Client: The target is a PqqD family protein from Rhodospirillales: MAAMDLDTVVAQCAGLVMADIGGNQKALMDVETGTYFVLNPLGADIWARLETPRRVADLCEELCTAYAVEREICRADTLAFLGRLQRDNLVRADHAQASQAA

The starting antibody Fv, numbered sequentially along each chain, is: VH: DVQLVESGGGLVQPGGSRKLSCAASGFTFSNYHMHWVRQAPEMGLEWVAYINHNGSVKYYGDTVKGRFTISRDNPKNTLFLQMTSLRSEDTAMYYCARPLDKSPLDNDTIAYWGQGTSVTVSS VL: NIMLTQSPSSLAVSAGERVTMSCKSTQSLYSQYFSKNFLAWYQQKPGQSPKLLIYWASTRQSGVPDRFTGSGSGTDFTLTINSVQPEDLAVYYCHQDYSGWTFGGGTKLEIK

A model of the two together, with the target as the first chain:
């Protein structure tokens, strides 16, 4: 599996819903198993913005604008965070490949 | 008690192949991401490979990418490392390692280690 | 790629002394999404597997004596042993899992 980078297109995995759990935290739940993951408001916002596929670079520009964060810090944090979501099958990554398997 | 027992090491010629195994017990193996970490003689630790709990996500260190394959057999509680095109610099003790917790996302620190299995690539 | 530099490479102290060792990262290990520094410390005694001491920069793993203290944030981290015991003879490694997985080169602690 290729490492995630700024040109990677990322989207939510199916079968997951978000719910408020108090304390400015949200839970992201697998509807079939009941397994859940706790996200702070910023993490929940990122996940919600991936309802449709997004280039990581474009997502980062939106986040930099929305939160007034320095671009390189935003890019590093967002890539690291998305990597953790991918490991637990919360997001999926599409790499632009000319020769996708048939 | 968490137990991780590596096997399959030994002496191998350059260019050869070797498959390492790690037998896990004392926890629900299929809930945990897993790692291989190695240590060359009298050297530091080097992370080698990662596999998530269901095997759908795999990562490799740059020095082994393309030559090593991590895999798991969850029904048999076993982690594997298939090594090919072995080089003298692959000589090391190979450790199987498990994270502290399966969840939440922020508690995935490597915590439990096997005793290791030694691989020697003789030039 | 994140690199970790540990210093000193080795040191020798008497039992009962305070020891401090450093780990420096080429980039910040602090995640604003988790409010954690993804830096851990491991102890490896001669002939043994590594043992987790500290995670999230300052949280002691269960069973680790309170003489071991982790501190720091961002790019600069410290492991402190307040009163070194003979059994603390080991190599100490820092490790990051903020982005990928990287170990530092280690600090060898000897007891006089």
């Amino acid at each position: 599996m290729a490492a995630m980078d700024l040109d990677t297109v990322v989207a939510q995995c199916a079968g997951l819903v978000m719910a408020d759990i108090g304390g400015n935290q949200k839970a992201l739940m697998d509807v079939e198993t009941g397994t859940y993951f706790v996200l702070n408001p910023l993490g929940a916002d990122i996940w919600a913005r991936l309802e449709t596929p997004r280039r990581v670079a474009d997502l980062c520009e939106e986040l930099c604008t929305a939160y007034a964060v320095e671009r390189e810090i935003c890019r590093a944090d967002t890539l690291a965070f998305l990597g953790r979501l991918q490991r637990d099958n919360l997001v999926r990554a599409d790499h632009a490949q000319a020769s996708q398997a048939a | 008690d968490v137990q991780l027992v590596e096997s399959g090491g030994g002496l191998v010629q350059p260019g050869g192949s070797r498959k390492l195994s790690c037998a896990a017990s004392g926890f629900t193996f299929s809930n945990y991401h897993m790692h291989w970490v190695r240590q060359a003689p009298e050297m530091g630790l080097e992370w080698v490979a990662y596999i998530n709990h269901n095997g759908s996500v795999k990562y490799y260190g740059d020095t082994v990418k393309g030559r090593f394959t991590i895999s798991r057999d969850n029904p048999k509680n076993t982690l594997f490392l298939q090594m090919t095109s072995l080089r003298s610099e692959d000589t090391a003790m190979y450790y199987c390692a498990r994270p502290l917790d399966k969840s939440p996302l922020d508690n995935d620190t490597i915590a439990y280690w096997g005793q290791g299995t030694s691989v020697t690539v003789s030039s | 790629n994140i690199m970790l530099t540990q210093s000193p490479s080795s040191l020798a102290v008497s039992a009962g002394e305070r020891v401090t060792m450093s780990c420096k990262s080429t980039q910040s290990l602090y995640s604003q999404y988790f409010s954690k520094n993804f830096l851990a410390w491991y102890q490896q005694k001669p002939g043994q597997s590594p043992k987790l001491l500290i995670y999230w920069a300052s949280t002691r793993q269960s069973g680790v004596p309170d003489r071991f203290t982790g501190s720091g944030s961002g790019t600069d981290f410290t492991l402190t042993i307040n009163s070194v015991q003979p059994e603390d003879l080991a190599v100490y490694y820092c490790h990051q899992d903020y982005s990928g997985w990287t170990f530092g080169g280690g600090t060898k602690l000897e007891i006089k």

Where do they meet?

Consultant: Mainly along the target's helix running through D77, F81, R84, R87 and D88, with N89 just beyond and F37, N40 and L42 nearby. All structures and changes in binding here are computed, not measured.

Client: What does heavy-chain Y50R + light-chain Y98F do?

Consultant: The modelled interface deteriorates. Light-chain F98 loses the tyrosine's hydrogen bonds to target D77. Heavy-chain R50 hydrogen-bonds to target R87's backbone but brings like charges together. Either could be costly, and the parent sequence stays.

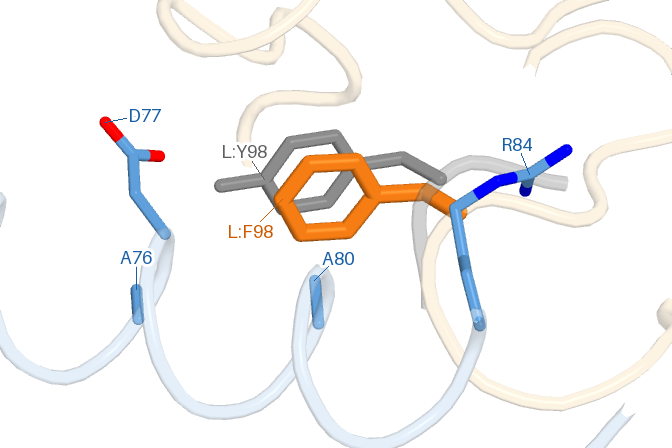
Light-chain Y98F near target D77 and A80, with the old side chain gray, the new orange and the target's residues blue. Throughout, dashed lines are the polar contacts of just the one model drawn; the text goes by what most predictions agree on, which may be fewer bonds.

Client: And light-chain F34L, in CDR-L1?

Consultant: Computed binding goes up, making this the parent sequence. Leucine lies against target F81 and R84 as phenylalanine did, perhaps fitting more easily. Heavy-chain Y50 and H53 gain hydrogen bonds to target R87 and N89, though heavy-chain L105 loses contacts.

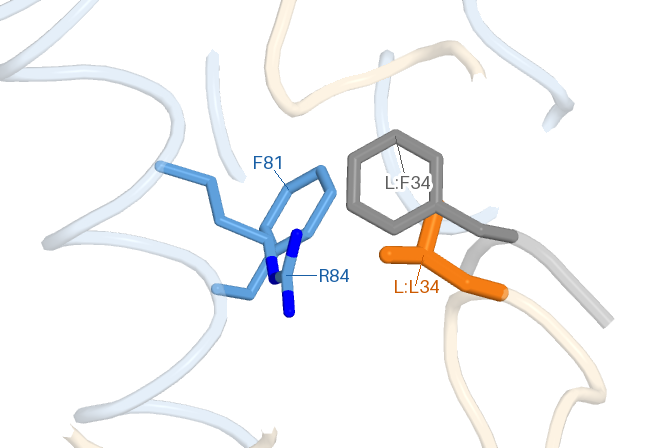
Light-chain F34L beside target F81 and R84.

Client: What about heavy-chain P104A + light-chain F38L?

Consultant: The pair is predicted to stabilize the complex and is carried forward. In CDR-H3, A104 keeps proline's backbone hydrogen bond to target R84, and both it and L105 gain backbone bonds to target D88. Removing proline frees an amide NH, which may help. Light-chain L38 largely withdraws from R84. Neither swap can be credited alone.

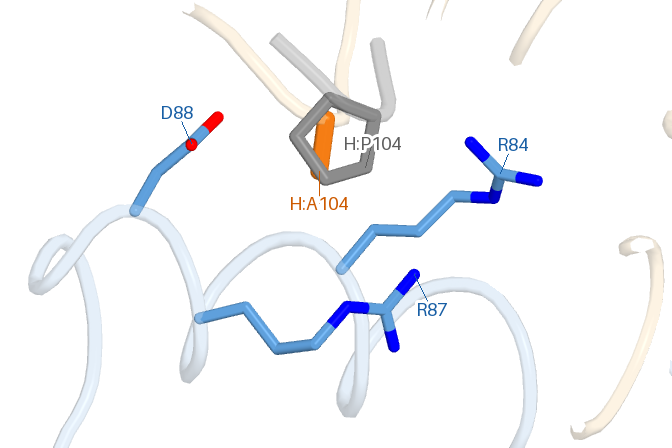
Heavy-chain P104A with target R84, R87 and D88.

Client: Light-chain L38I?

Consultant: The predicted effect is neutral, so leucine stays. Both side chains only graze target R84, which may be why their shape matters little.

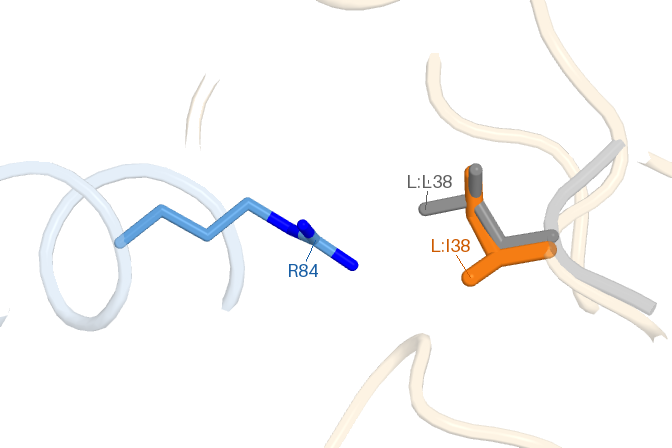
Light-chain L38I near target R84.

Client: How does heavy-chain D101S + light-chain Q32R + light-chain D97N fare?

Consultant: The modelled interaction gets stronger, and this variant becomes the parent sequence. Light-chain R32 keeps glutamine's backbone bond to target N40, reaches V69 and forms a salt bridge with D77. Light-chain N97 gives up its salt bridge to target R84, but heavy-chain D108 gains one. Heavy-chain 101 has no lasting contact either way. The new charge pairs are plausible contributors, though no swap is isolated.

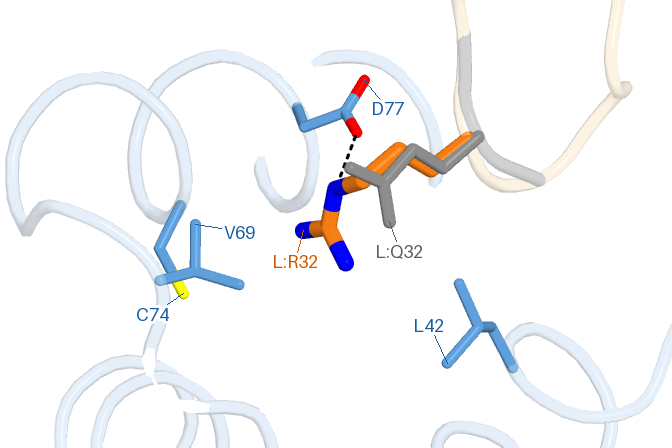
Light-chain Q32R among target L42, V69 and D77.

Client: Heavy-chain K102E + light-chain Y33F + light-chain W101F?

Consultant: Computed binding holds steady, as does the parent sequence. Light-chain F33 loses the hydrogen bond to target T78 but still nestles among L42, I46 and F81, suggesting the ring matters more than the hydroxyl. Light-chain F101 has less contact with target R87 than tryptophan did, and heavy-chain 102 remains peripheral.

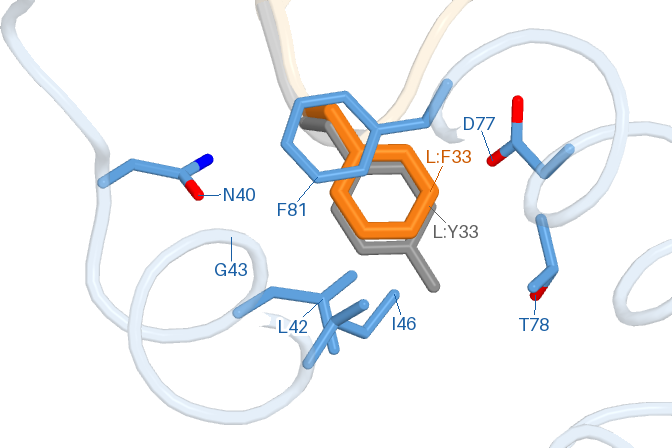
Light-chain Y33F among target L42, I46, T78 and F81.

Client: What happens with light-chain L34W?

Consultant: It is predicted to destabilize the complex and is dropped. Tryptophan touches target F81 as well as R84, whereas the parent's leucine now touches only R84. The contacts don't explain the loss, though bulk might, since leucine also outperformed phenylalanine.

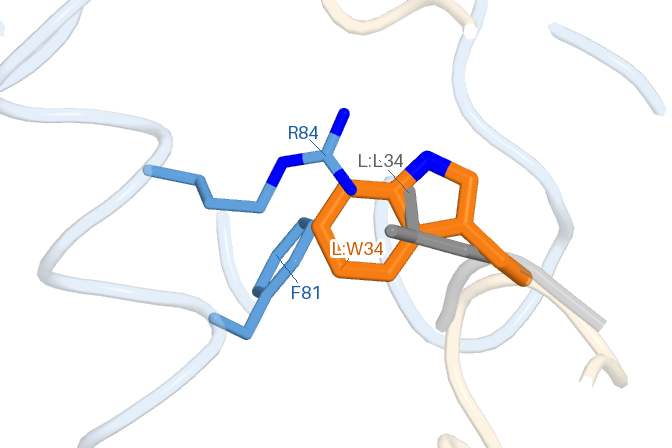
Light-chain L34W beside target F81 and R84.

Client: And heavy-chain H53Y + L105G + D108I?

Consultant: The modelled interface deteriorates sharply, and the variant is discarded. It cannot be placed reliably, so only the parent's contacts are informative. There, heavy-chain H53 hydrogen-bonds to target N89, L105 fills a hydrophobic patch of F37, F81 and L85, and D108 pairs with R84 and R87. Glycine cannot fill that patch, nor isoleucine supply that charge, but their separate costs are unknown.

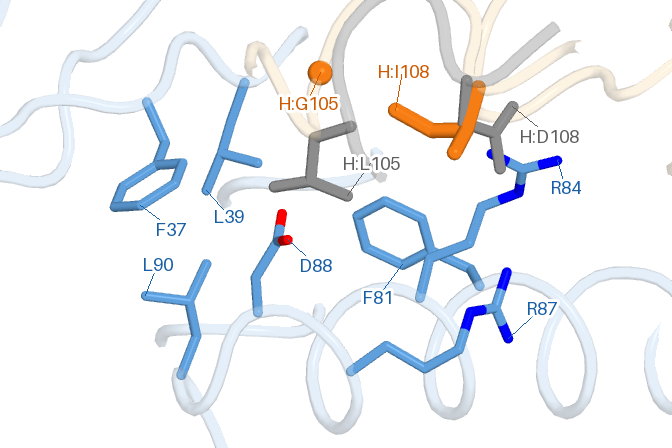
Heavy-chain L105G and D108I laid onto the parent's pose, near target F37, F81, R84 and R87.

Client: Heavy-chain Y50F, in CDR-H2?

Consultant: The modelled interaction is about as strong, and tyrosine stays. Phenylalanine loses the hydrogen bond to target R87 but still rests against it, while neighbors gain hydrogen bonds. The hydroxyl seems dispensable.

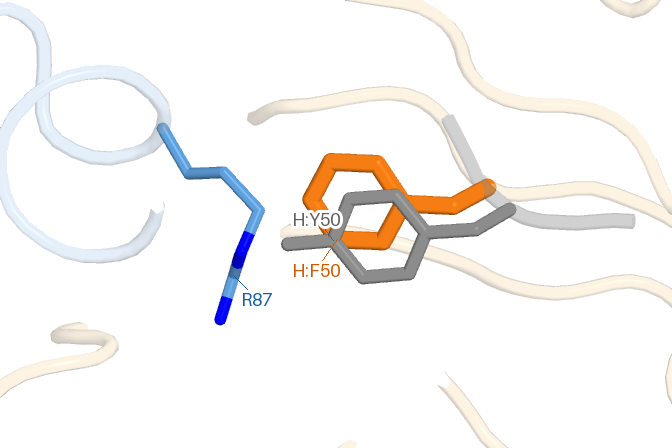
Heavy-chain Y50F against target R87.

Client: What about heavy-chain D108E + light-chain R32E + light-chain Y98I?

Consultant: Computed binding goes down, so none is kept. Heavy-chain E108 preserves both salt bridges. Light-chain E32, however, loses the bridge to target D77 and now shares its charge, while light-chain I98 loses the tyrosine's hydrogen bonds to it. Abandoning D77 is the likeliest cause.

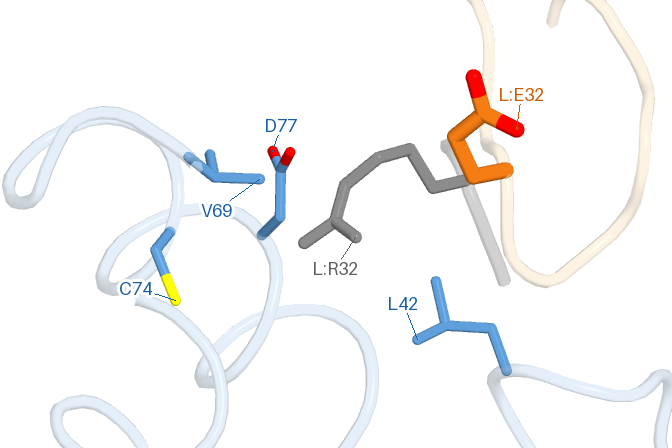
Light-chain R32E near target V69 and D77.

Client: Heavy-chain N54D?

Consultant: The modelled interface is essentially unchanged, and asparagine stays. Its hydrogen bond to target N89 disappears with aspartate, but heavy-chain H53 and S56 also bond to N89 and may suffice.

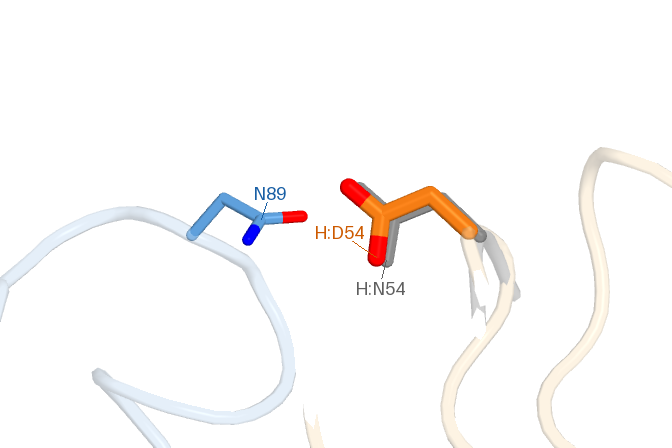
Heavy-chain N54D beside target N89.

Client: Light-chain L34M?

Consultant: The predicted effect is negligible, so leucine remains. Methionine keeps the contact with target R84 and adds F81. This position seems to prefer aliphatic side chains to aromatic rings.

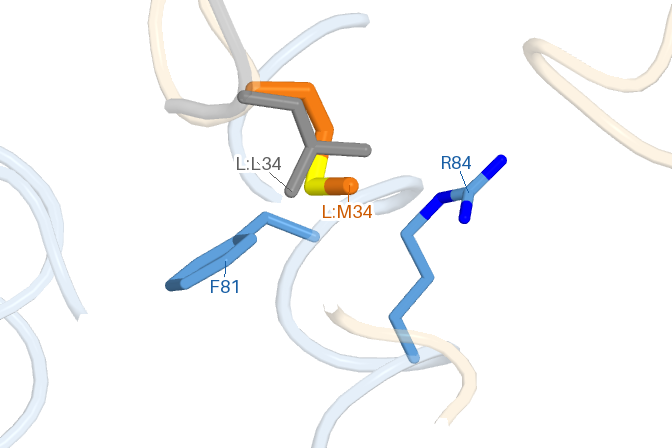
Light-chain L34M beside target F81 and R84.

Client: What does heavy-chain Y50K + S103R do?

Consultant: The modelled interaction gets much weaker, and the parent sequence stands. Heavy-chain R103 forms a salt bridge with target D88, where serine had a hydrogen bond. But K50 replaces the ring against target R87 with a like charge, and heavy-chain D108 loses its bridge to R84. Repulsion would fit the earlier Y50R variant too, though neither swap appears alone.

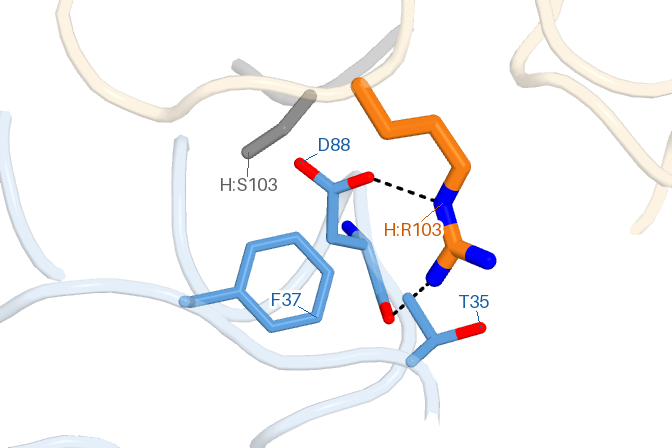
Heavy-chain S103R with target F37 and D88.

Client: Heavy-chain H33F + heavy-chain Y59F + light-chain Y33F?

Consultant: The predicted effect is negative, and the swaps are dropped. Heavy-chain F33 trades histidine's hydrogen bond to target D88 for contact with R87, while heavy-chain F59 keeps the tyrosine's contacts. Light-chain F33 again loses its bond to target T78, which was tolerated earlier, so suspicion falls mainly on the lost D88 bond.

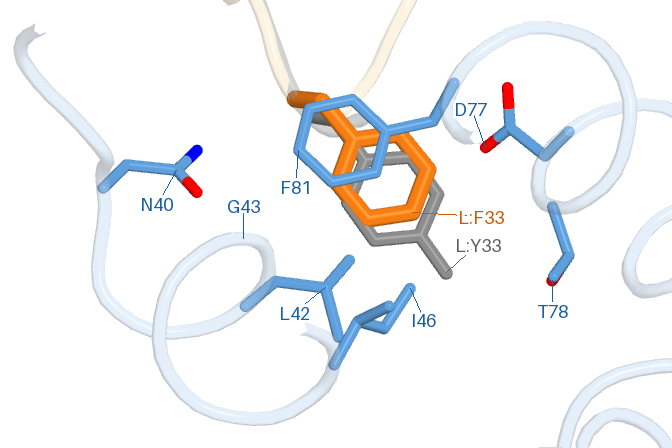
Light-chain Y33F among target L42, I46, T78 and F81.

Client: And heavy-chain S56R + Y59H?

Consultant: Computed binding stays level, and the parent sequence is retained. Heavy-chain R56 loses serine's hydrogen bond to target N89, and H59 loses tyrosine's close contact with A3 and R87. This edge of the interface appears forgiving.

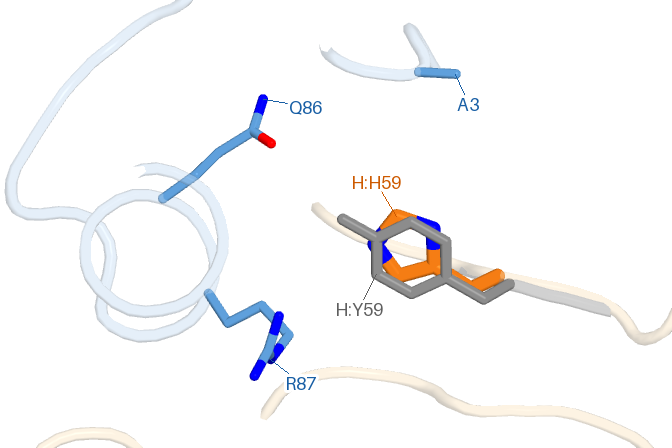
Heavy-chain Y59H near target A3 and R87.

Client: Which design comes out best?

Consultant: The one carrying heavy-chain D101S + P104A and light-chain Q32R + F34L + F38L + D97N. Its modelled interface is confident and greatly improved over the start.

Its sequence is: VH: DVQLVESGGGLVQPGGSRKLSCAASGFTFSNYHMHWVRQAPEMGLEWVAYINHNGSVKYYGDTVKGRFTISRDNPKNTLFLQMTSLRSEDTAMYYCARPLSKSALDNDTIAYWGQGTSVTVSS VL: NIMLTQSPSSLAVSAGERVTMSCKSTQSLYSRYLSKNLLAWYQQKPGQSPKLLIYWASTRQSGVPDRFTGSGSGTDFTLTINSVQPEDLAVYYCHQNYSGWTFGGGTKLEIK

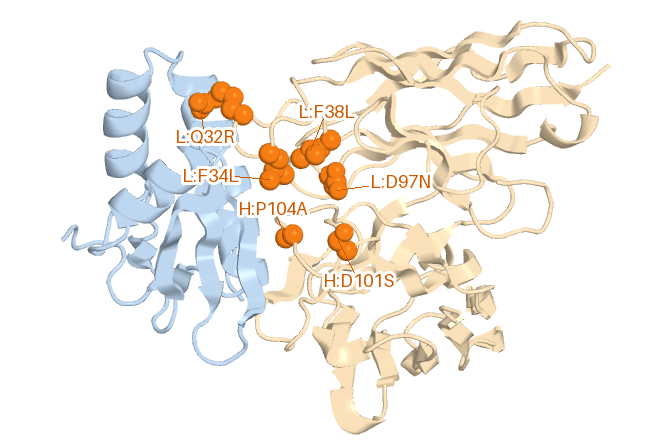
The final complex, with the target pale blue, the binder pale orange and side chains that differ from the start as orange spheres.

Client: So what does this target want from a binder?

Consultant: The predictions favor matching the charges along its helix. Target D77 suits arginine at light-chain 32 and tyrosine at light-chain 98. Target R84 and R87 suit an acid at heavy-chain 108, with an aromatic ring at heavy-chain 50 against R87. Target D88 suits hydrogen bonds from heavy-chain H33, S103 and the backbone of A104 and L105.

Hydrophobic contact comes from leucine at heavy-chain 105, an aromatic ring at light-chain 33, and leucine or methionine at light-chain 34. Heavy-chain 54, 56 and 59 look more tolerant.

The predictions argue against aromatic bulk at light-chain 34. On evidence from combined swaps, they also disfavor positive charge at heavy-chain 50, giving up the bonds to target D77 or D88, and stripping CDR-H3 of its leucine and acid.